The starting design is a 65-residue helical minibinder modelled against a Clp R domain-containing protein from Fretibacterium. Every structure and every verdict on binding here is computed, not measured.

Target: MLSLEFLLDLAERVSEALKALEERSLTTLCDLADGGQGEEVSVPHILAGIAVEEGRRRSFMETLFEMMERKGAAFADVASRVGWTLDDLNGLRTDERYCPTKEAAVAFGLALELDREEADRLLASAGYAFLPDEVYDMIVLYCMERQVFGLPDINEALKCFNLKTIAPKPARGKAPEAP

Starting binder: SEEEIRRQAEQFVRELEEIFGVELSEEDRRRLREGYILVQRYLAYKELEELLANPEFAFLRRFFQ

Computed backbone of the complex, before any changes:
Amino acid sequence: MLSLEFLLDLAERVSEALKALEERSLTTLCDLADGGQGEEVSVPHILAGIAVEEGRRRSFMETLFEMMERKGAAFADVASRVGWTLDDLNGLRTDERYCPTKEAAVAFGLALELDREEADRLLASAGYAFLPDEVYDMIVLYCMERQVFGLPDINEALKCFNLKTIAPKPARGKAPEAP
Amino acid sequence: SEEEIRRQAEQFVRELEEIFGVELSEEDRRRLREGYILVQRYLAYKELEELLANPEFAFLRRFFQ
């Protein structure tokens, strides 16, 4: 269970981030006279476009299993942490074409207790990134910074802000929310 | 609506006080309410932005100048 101090600090961090986004929107309107300096600054979007054009250089499952081996993580433990059965995760070992939702990719990153750089690599393997204008990503990143990786605790924080919880479904889920 | 979001924010703070069995300072209550309200407003803004980005509804952009 998250502490009151944690929730207070989270609220402040999210407030600051959202206020900064509002200021950037105003700056964007002013920058219409300056033109497209932002293309070079938007390197993550450029890299995502390149990855889509090249297809999948390395599958999400390949990246995930390599990280699991490196961390010495047991399949049963990882499956339990994301809320899947061991059979669900084992079924993906033979499904090299599995394309996760961003929610699933994030949940696996949390289950492996990845740092920011490792989580970025895992998400990128499926074509995702943490986005600065997504409140879900702000909360997840804050939780990771505070070494909170359990979905029950992270979902408690999400519920506090009236947000949908992280509960990824196995490979038979609907199409991903992000196109 | 703005009024509903503010009501929800007050309920959020009261629920936290009940869960933790404490009375929050006025400053801490304000910080929690502000964070909650900003999140709800941002989510509402993103929903509208997605609607206006839909080609079927793009004609409405003329009314939002």
């Amino acid at each position: 269970m998250l502490s009151l101090e944690f929730l207070l600090d989270l609220a402040e961090r999210v407030s600051e981030a959202l206020k900064a986004l509002e200021e950037r929107s105003l700056t964007t309107l002013c920058d219409l006279a300056d033109g497209g300096q932002g293309e070079e600054v938007s390197v993550p979007h450029i890299l995502a476009g390149i990855a889509v054009e090249e297809g999948r250089r390395r599958s999400f499952m390949e990246t995930l299993f390599e990280m699991m081996e490196r961390k010495g993580a047991a399949f049963a433990d990882v499956a339990s942490r994301v809320g899947w059965t061991l059979d669900d995760l084992n079924g993906l070992r033979t499904d090299e074409r599995y394309c996760p939702t961003k929610e699933a990719a994030v949940a696996f990153g949390l289950a492996l207790e990845l740092d920011r750089e490792e989580a970025d690599r895992l998400l990128a393997s499926a074509g995702y990134a943490f986005l600065p204008d997504e409140v879900y990503d702000m909360i997840v990143l804050y939780c990771m910074e505070r070494q909170v990786f359990g979905l029950p605790d992270i979902n408690e924080a999400l519920k506090c802000f009236n947000l949908k919880t992280i509960a990824p479904k196995p490979a038979r889920g609907k199409a991903p929310e992000a196109p | 609506s703005e009024e509903e979001i503010r009501r929800q924010a007050e309920q959020f703070v009261r629920e936290l006080e009940e869960i933790f069995g404490v009375e929050l300072s006025e400053e801490d209550r304000r910080r929690l309410r502000e964070g909650y309200i900003l999140v709800q407003r941002y989510l509402a803004y993103k929903e509208l932005e997605e609607l206006l980005a839909n080609p079927e509804f793009a004609f409405l952009r003329r009314f939002f100048q």

The binder rests mainly on its second helix. From it, L32, V39 and L43 meet target leucine, valine and phenylalanine side chains, while L38 lies against target S15 and K19. Binder Y42 sits among target L18, L21, D133 and V135, and binder R31, E34 and K46 form salt bridges with target E12, K19 and D133, respectively. From the first helix, F12 touches target C160 and F20 lies near the target's N-terminus. Each trial changes the parent, meaning the best design so far.

Trial 1 changes E to Y at position 34 and L to D at position 38. In the parent, E34 pairs with target K19 and L38 rests against target S15 and K19. The variant is predicted to bind more weakly. Y34 finds no steady partner, and D38 only hydrogen-bonds to target S15. That bond probably cannot repay the loss of a salt bridge and a nonpolar contact.

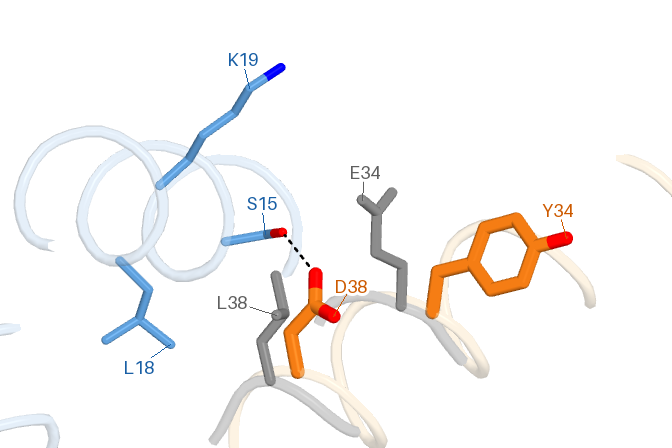
L to D at position 38 and E to Y at 34, with old side chains in gray, new ones in orange, and target S15, L18 and K19 in blue. The close-ups each come from a single predicted structure, whose polar contacts are dashed; some don't hold up in repeat predictions, and the text doesn't count them.

Trial 2 changes R to K at positions 29 and 31, and E to I at position 49. Of these, only R31 has a steady contact, its bridge to target E12. The combination is predicted to be helpful and becomes the parent. K31 keeps the bridge, K29 stays free, and I49 packs against target L29. This added hydrophobic contact is a plausible cause, though the changes are not tested separately.

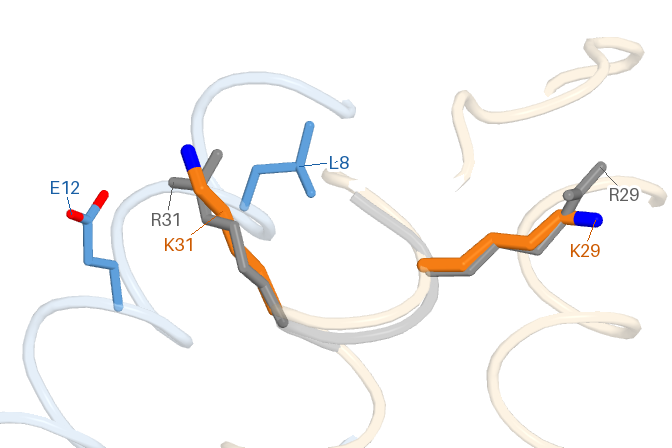
R to K at positions 31 and 29, with target L8 and E12.

Trial 3 changes L to I at position 38, where the leucine lies against target S15, L18 and K19. The change is predicted to be harmful. Isoleucine touches the same residues, but the backbone hydrogen bond from binder G35 to target S15 disappears. Isoleucine branches closer to the backbone than leucine does, which may disturb how closely the helix settles.

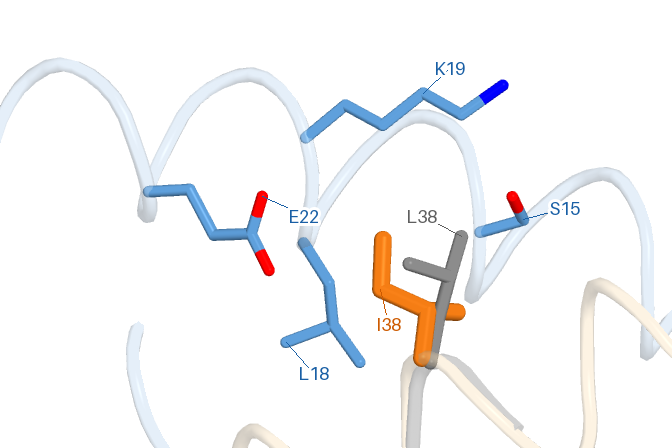
L to I at position 38, beside target S15, L18, K19 and E22.

Trial 4 changes F to V at position 12, L to Q at position 24 and Y to L at position 42. F12 touches target C160, L24 touches target L4, and Y42 both packs around target L18 and hydrogen-bonds to the backbone of target D133. Predicted binding is far weaker. The variant has no reliable placement, so its contacts cannot be read. Losing two rings and a nonpolar side chain together may remove too much support.

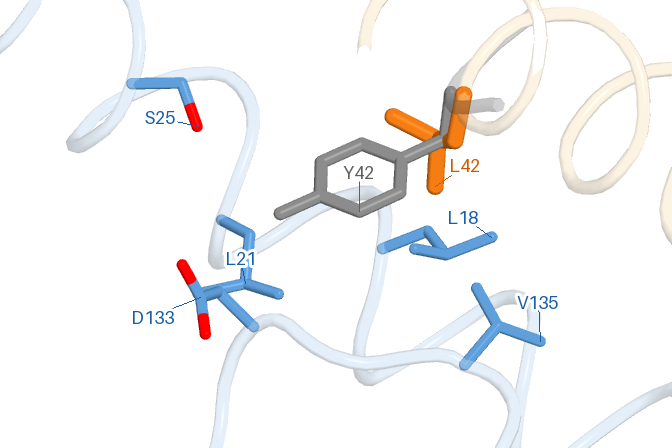
Y to L at position 42, with the variant overlaid on the earlier design's pose near target L18, L21, D133 and V135.

Trial 5 changes Q to E at position 65, the binder's last residue, which has no steady hold on the target. This is predicted to be harmless but no improvement, and the parent stays. The glutamate also lacks a partner, so its charge probably matters little here.

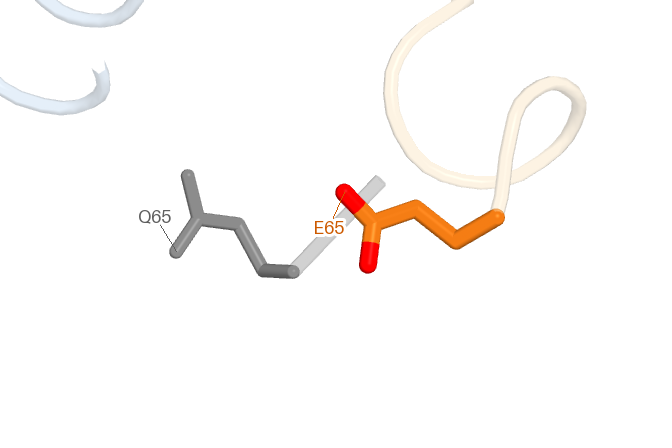
Q to E at position 65, with the old binder overlaid on the new pose and no target residue near enough to show.

Trial 6 changes A to R at position 53, where the alanine makes no lasting target contact. The variant is predicted to bind more tightly and is carried forward. R53 lies against target L32 and hydrogen-bonds to the backbone of target Q37 and E39, while binder R61 also comes to rest on target L32. Arginine seems suited to this loop because its long stem can pack while its tip donates hydrogen bonds.

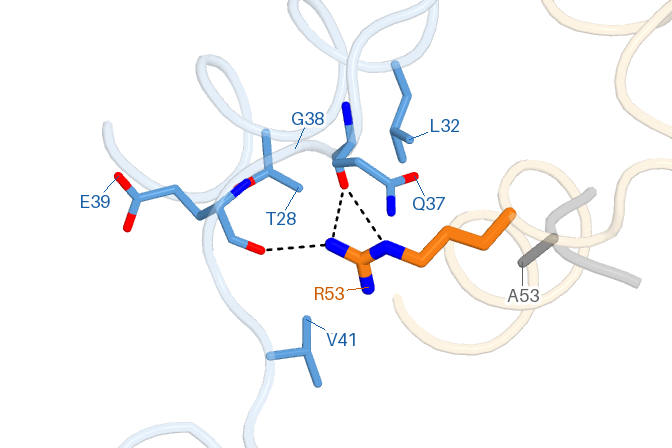
A to R at position 53, with target L32, Q37, G38 and E39.

Trial 7 changes F to L at position 20 and E to L at position 34. F20 covers target S3, L4 and L7, and E34 bridges to target K19. The pair is predicted to be very harmful. L20 reaches only target L4, L34 merely grazes target S15 and K19, and binder Y42 slips off target V135. Reduced coverage and the lost charge pair could both contribute.

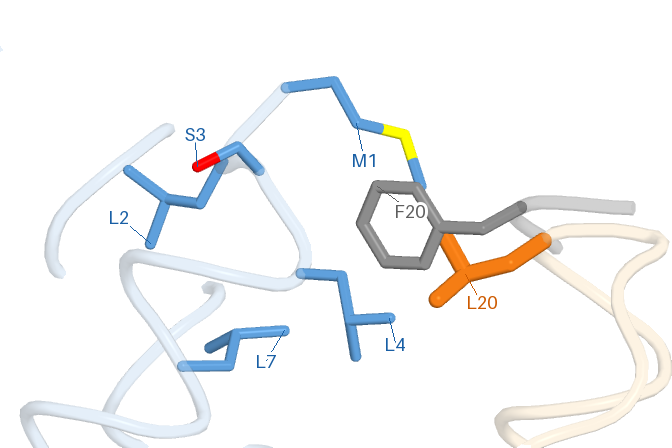
F to L at position 20, with target S3, L4 and L7.

Trial 8 changes L to M at position 24 and R to W at position 53. L24 touches target L4, while R53 holds target L32 and the following loop. The result is predicted to bind much more weakly. M24 keeps its contact, but W53 has no steady one. Binder Y45 also loses its hold on target S25, and binder K46 its hydrogen bond to the target D133 backbone. The tryptophan is the likelier culprit, since it cannot copy arginine's flexible reach.

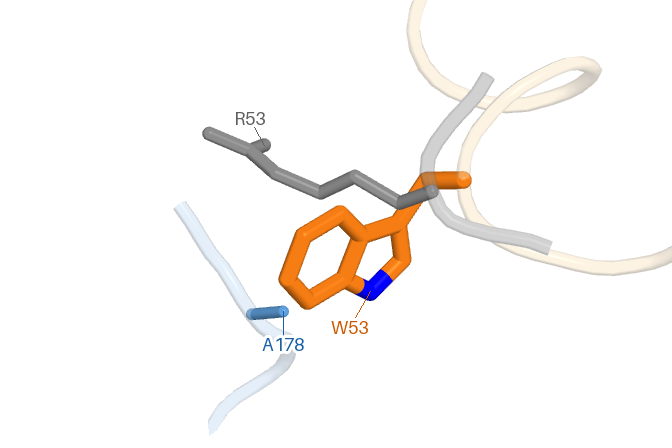
R to W at position 53, with the old binder overlaid on the new pose and target A178 shown.

Trial 9 changes I to Y at position 19, G to I at position 35 and R to Q at position 61. I19 brushes target M1, the G35 backbone bonds to target S15, and R61 holds target L32 and A33. This set is predicted to be strongly harmful. Y19 gains target M1 and E156, and I35 meets target A11 and S15, but Q61 lets go. Binder D28, E34 and V39 lose target L8, K19 and V135, respectively. Bulk in place of glycine may wedge the helix out of position.

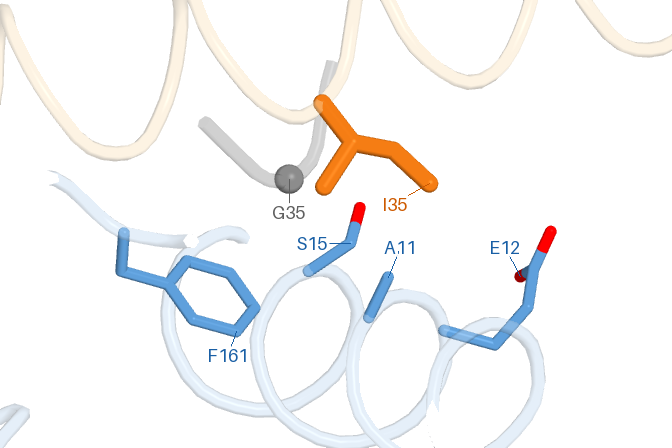
G to I at position 35, with target A11, E12, S15 and F161.

Trial 10 changes F to M at position 20, L to A at position 38 and Y to K at position 42. These residues cover the target around L4, S15 and L18, respectively. The variant is predicted to bind far more weakly, and the model cannot place it with confidence. Plausibly, too much packing is lost while a charge is brought to a largely nonpolar patch.

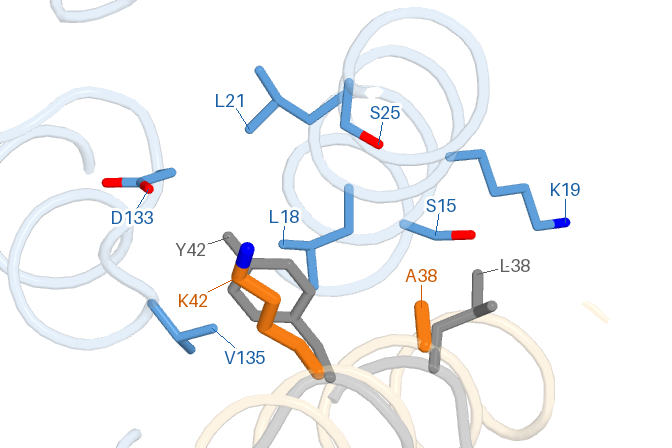
Y to K at position 42 and L to A at 38, with target S15, L18, K19, L21, D133 and V135.

Trial 11 changes Y to R at position 45, R to D at position 53 and Q to I at position 65. Y45 packs and hydrogen-bonds at target S25, R53 holds the target loop, and Q65 just grazes target A33. Together the changes are predicted to be harmful. None of the new residues makes a steady contact, binder Y42 leaves target L21, and binder K46 releases target D133. Aspartate is short and cannot donate hydrogen bonds, so it is probably a poor match for the acidic loop.

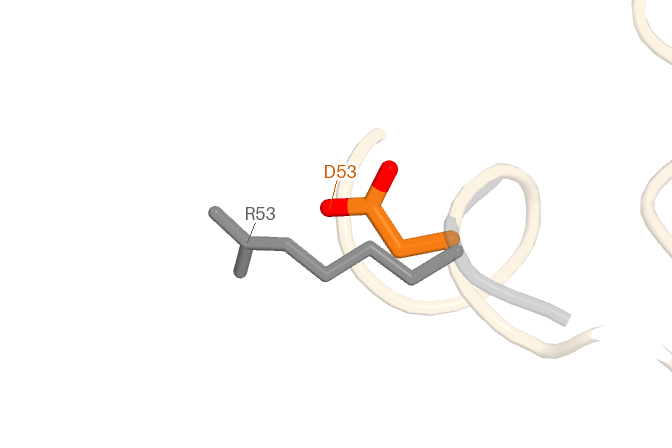
R to D at position 53, with the old binder overlaid on the new pose and no target residue within drawing range.

Trial 12 changes F to M at position 12 and F to Y at position 20. F12 touches target C160, and F20 covers target S3, L4 and L7. Binding is predicted to be tighter, and this variant becomes the parent. M12 keeps the contact with target C160. Y20 packs against target M1, L2, L4 and L7 and hydrogen-bonds to target E156 and the target L2 backbone. Adding a hydroxyl while keeping the ring is the likely benefit, although methionine may share the credit.

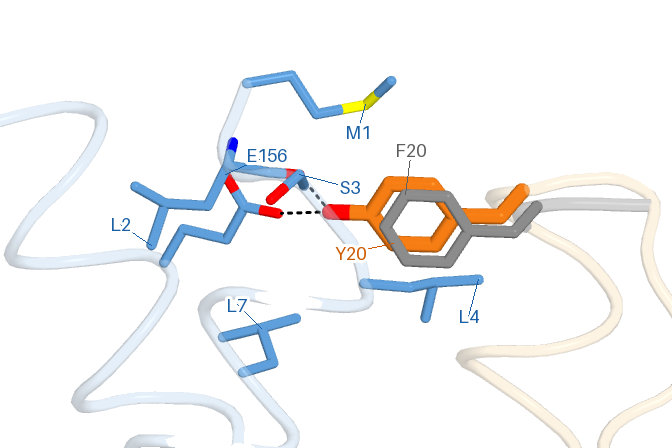
F to Y at position 20, with target M1, L2, L4, L7 and E156.

Trial 13 changes L to W at position 32, L to M at position 52 and R to A at position 53. Binder L32 touches target L8, and binder L52 touches target L32. In this parent, R53 packs there too, bonds to the target Q37 and G38 backbone, and pairs with target E40. The variant is predicted to bind much more weakly. W32 meets target A11, C160 and F161 instead, while M52 and A53 hold nothing steadily. Binder G35 and Y45 lose their hydrogen bonds as well, suggesting that the helix sits less well along its length.

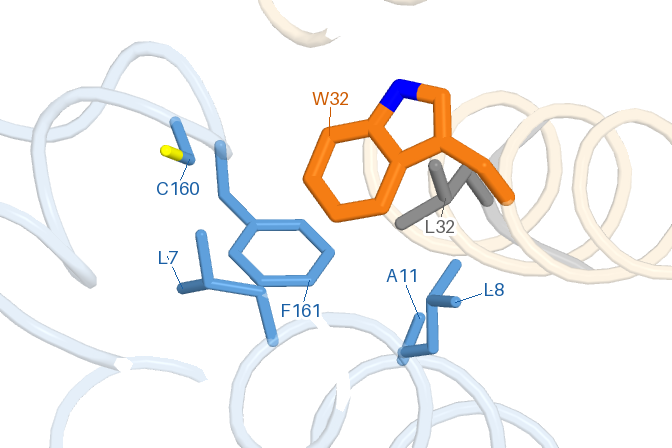
L to W at position 32, with target L7, L8, A11, C160 and F161.

Trial 14 changes V to A at position 39, Y to F at position 42 and R to Y at position 53. V39 touches target V135 and F161, Y42 packs nearby and bonds to the target D133 backbone, and R53 holds the target loop. The changes are predicted to be harmful. A39 keeps its partners, but F42 loses the hydrogen bond and target V135, and Y53 finds no steady contact. Binder Y45 and I49 also detach. The missing hydroxyl and arginine are both plausible causes.

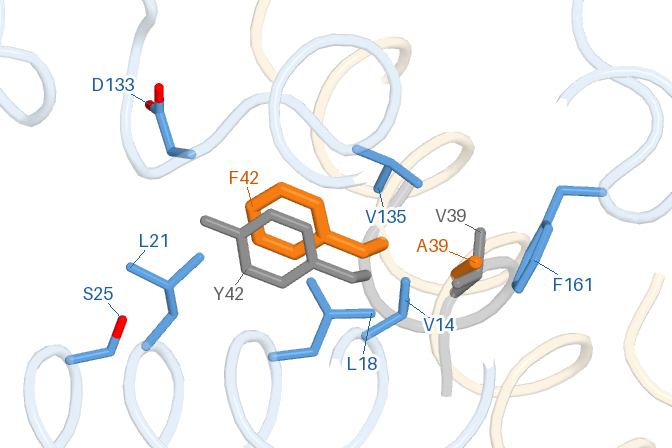
Y to F at position 42 and V to A at 39, with target L18, L21, D133, V135 and F161.

Trial 15 changes L to W at position 38, Y to N at position 42 and I to A at position 49. L38 lies on target S15 and K19, Y42 spans target L18, L21, D133 and V135, and I49 covers target L29 and L32. Weaker binding is predicted. W38 extends to target L18 and E22, but N42 keeps only target L18, A49 loses contact, and the hydrogen bonds of binder G35 and Y45 vanish. Extra bulk at one site apparently cannot replace a close fit at the others.

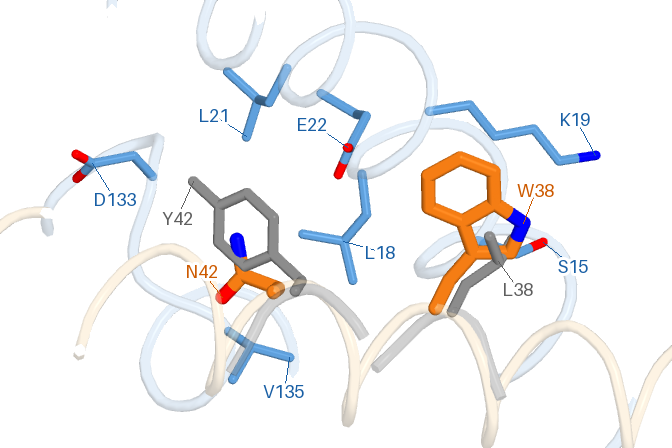
Y to N at position 42 and L to W at 38, with target S15, L18, K19, E22, D133 and V135.

The best design is the one from trial 12, carrying M12, Y20, K29, K31, I49 and R53. It is predicted to bind far more tightly than the starting design, with a confidently modelled interface.

Final binder: SEEEIRRQAEQMVRELEEIYGVELSEEDKRKLREGYILVQRYLAYKELIELLRNPEFAFLRRFFQ

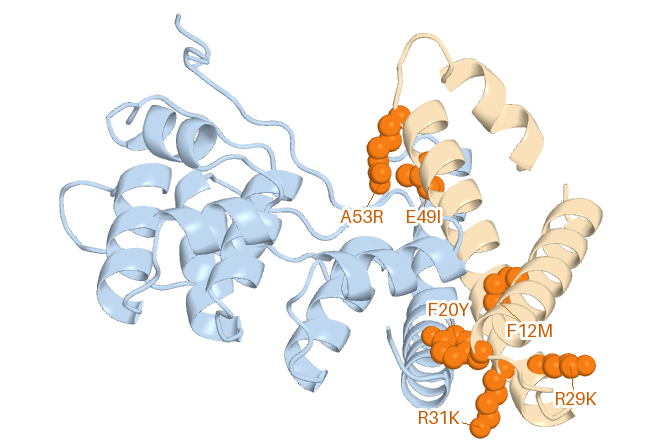
The final complex, with the target pale blue, the binder pale orange, and side chains that differ from the start as orange spheres.

For this target, the predictions favor a closely seated second helix with support at both ends. In its middle, they favor glycine at binder position 35 and leucine at 38 beside target S15, glutamate at 34 for target K19, and tyrosines at 42 and 45, which both pack and hydrogen-bond. Binder Y36, V39 and L43 provide nonpolar cover around target F161 to L163, and binder K46 pairs with target D133 and E134. On one flank, tyrosine at 20 suits the target's N-terminus and E156. On the other, nonpolar residues at 49 and 52 cover target L29 and L32, while arginines at 53 and 61 bond to the backbone in and beside the following loop.

The firmest evidence, from single changes, is for arginine over alanine at 53 and leucine over isoleucine at 38. Less certainly, because these changes come in groups, the predictions argue against added bulk at binder positions 32, 35 and 38, removing the ring at 20, replacing the tyrosine at 42, and giving up the charge at 34 or 53.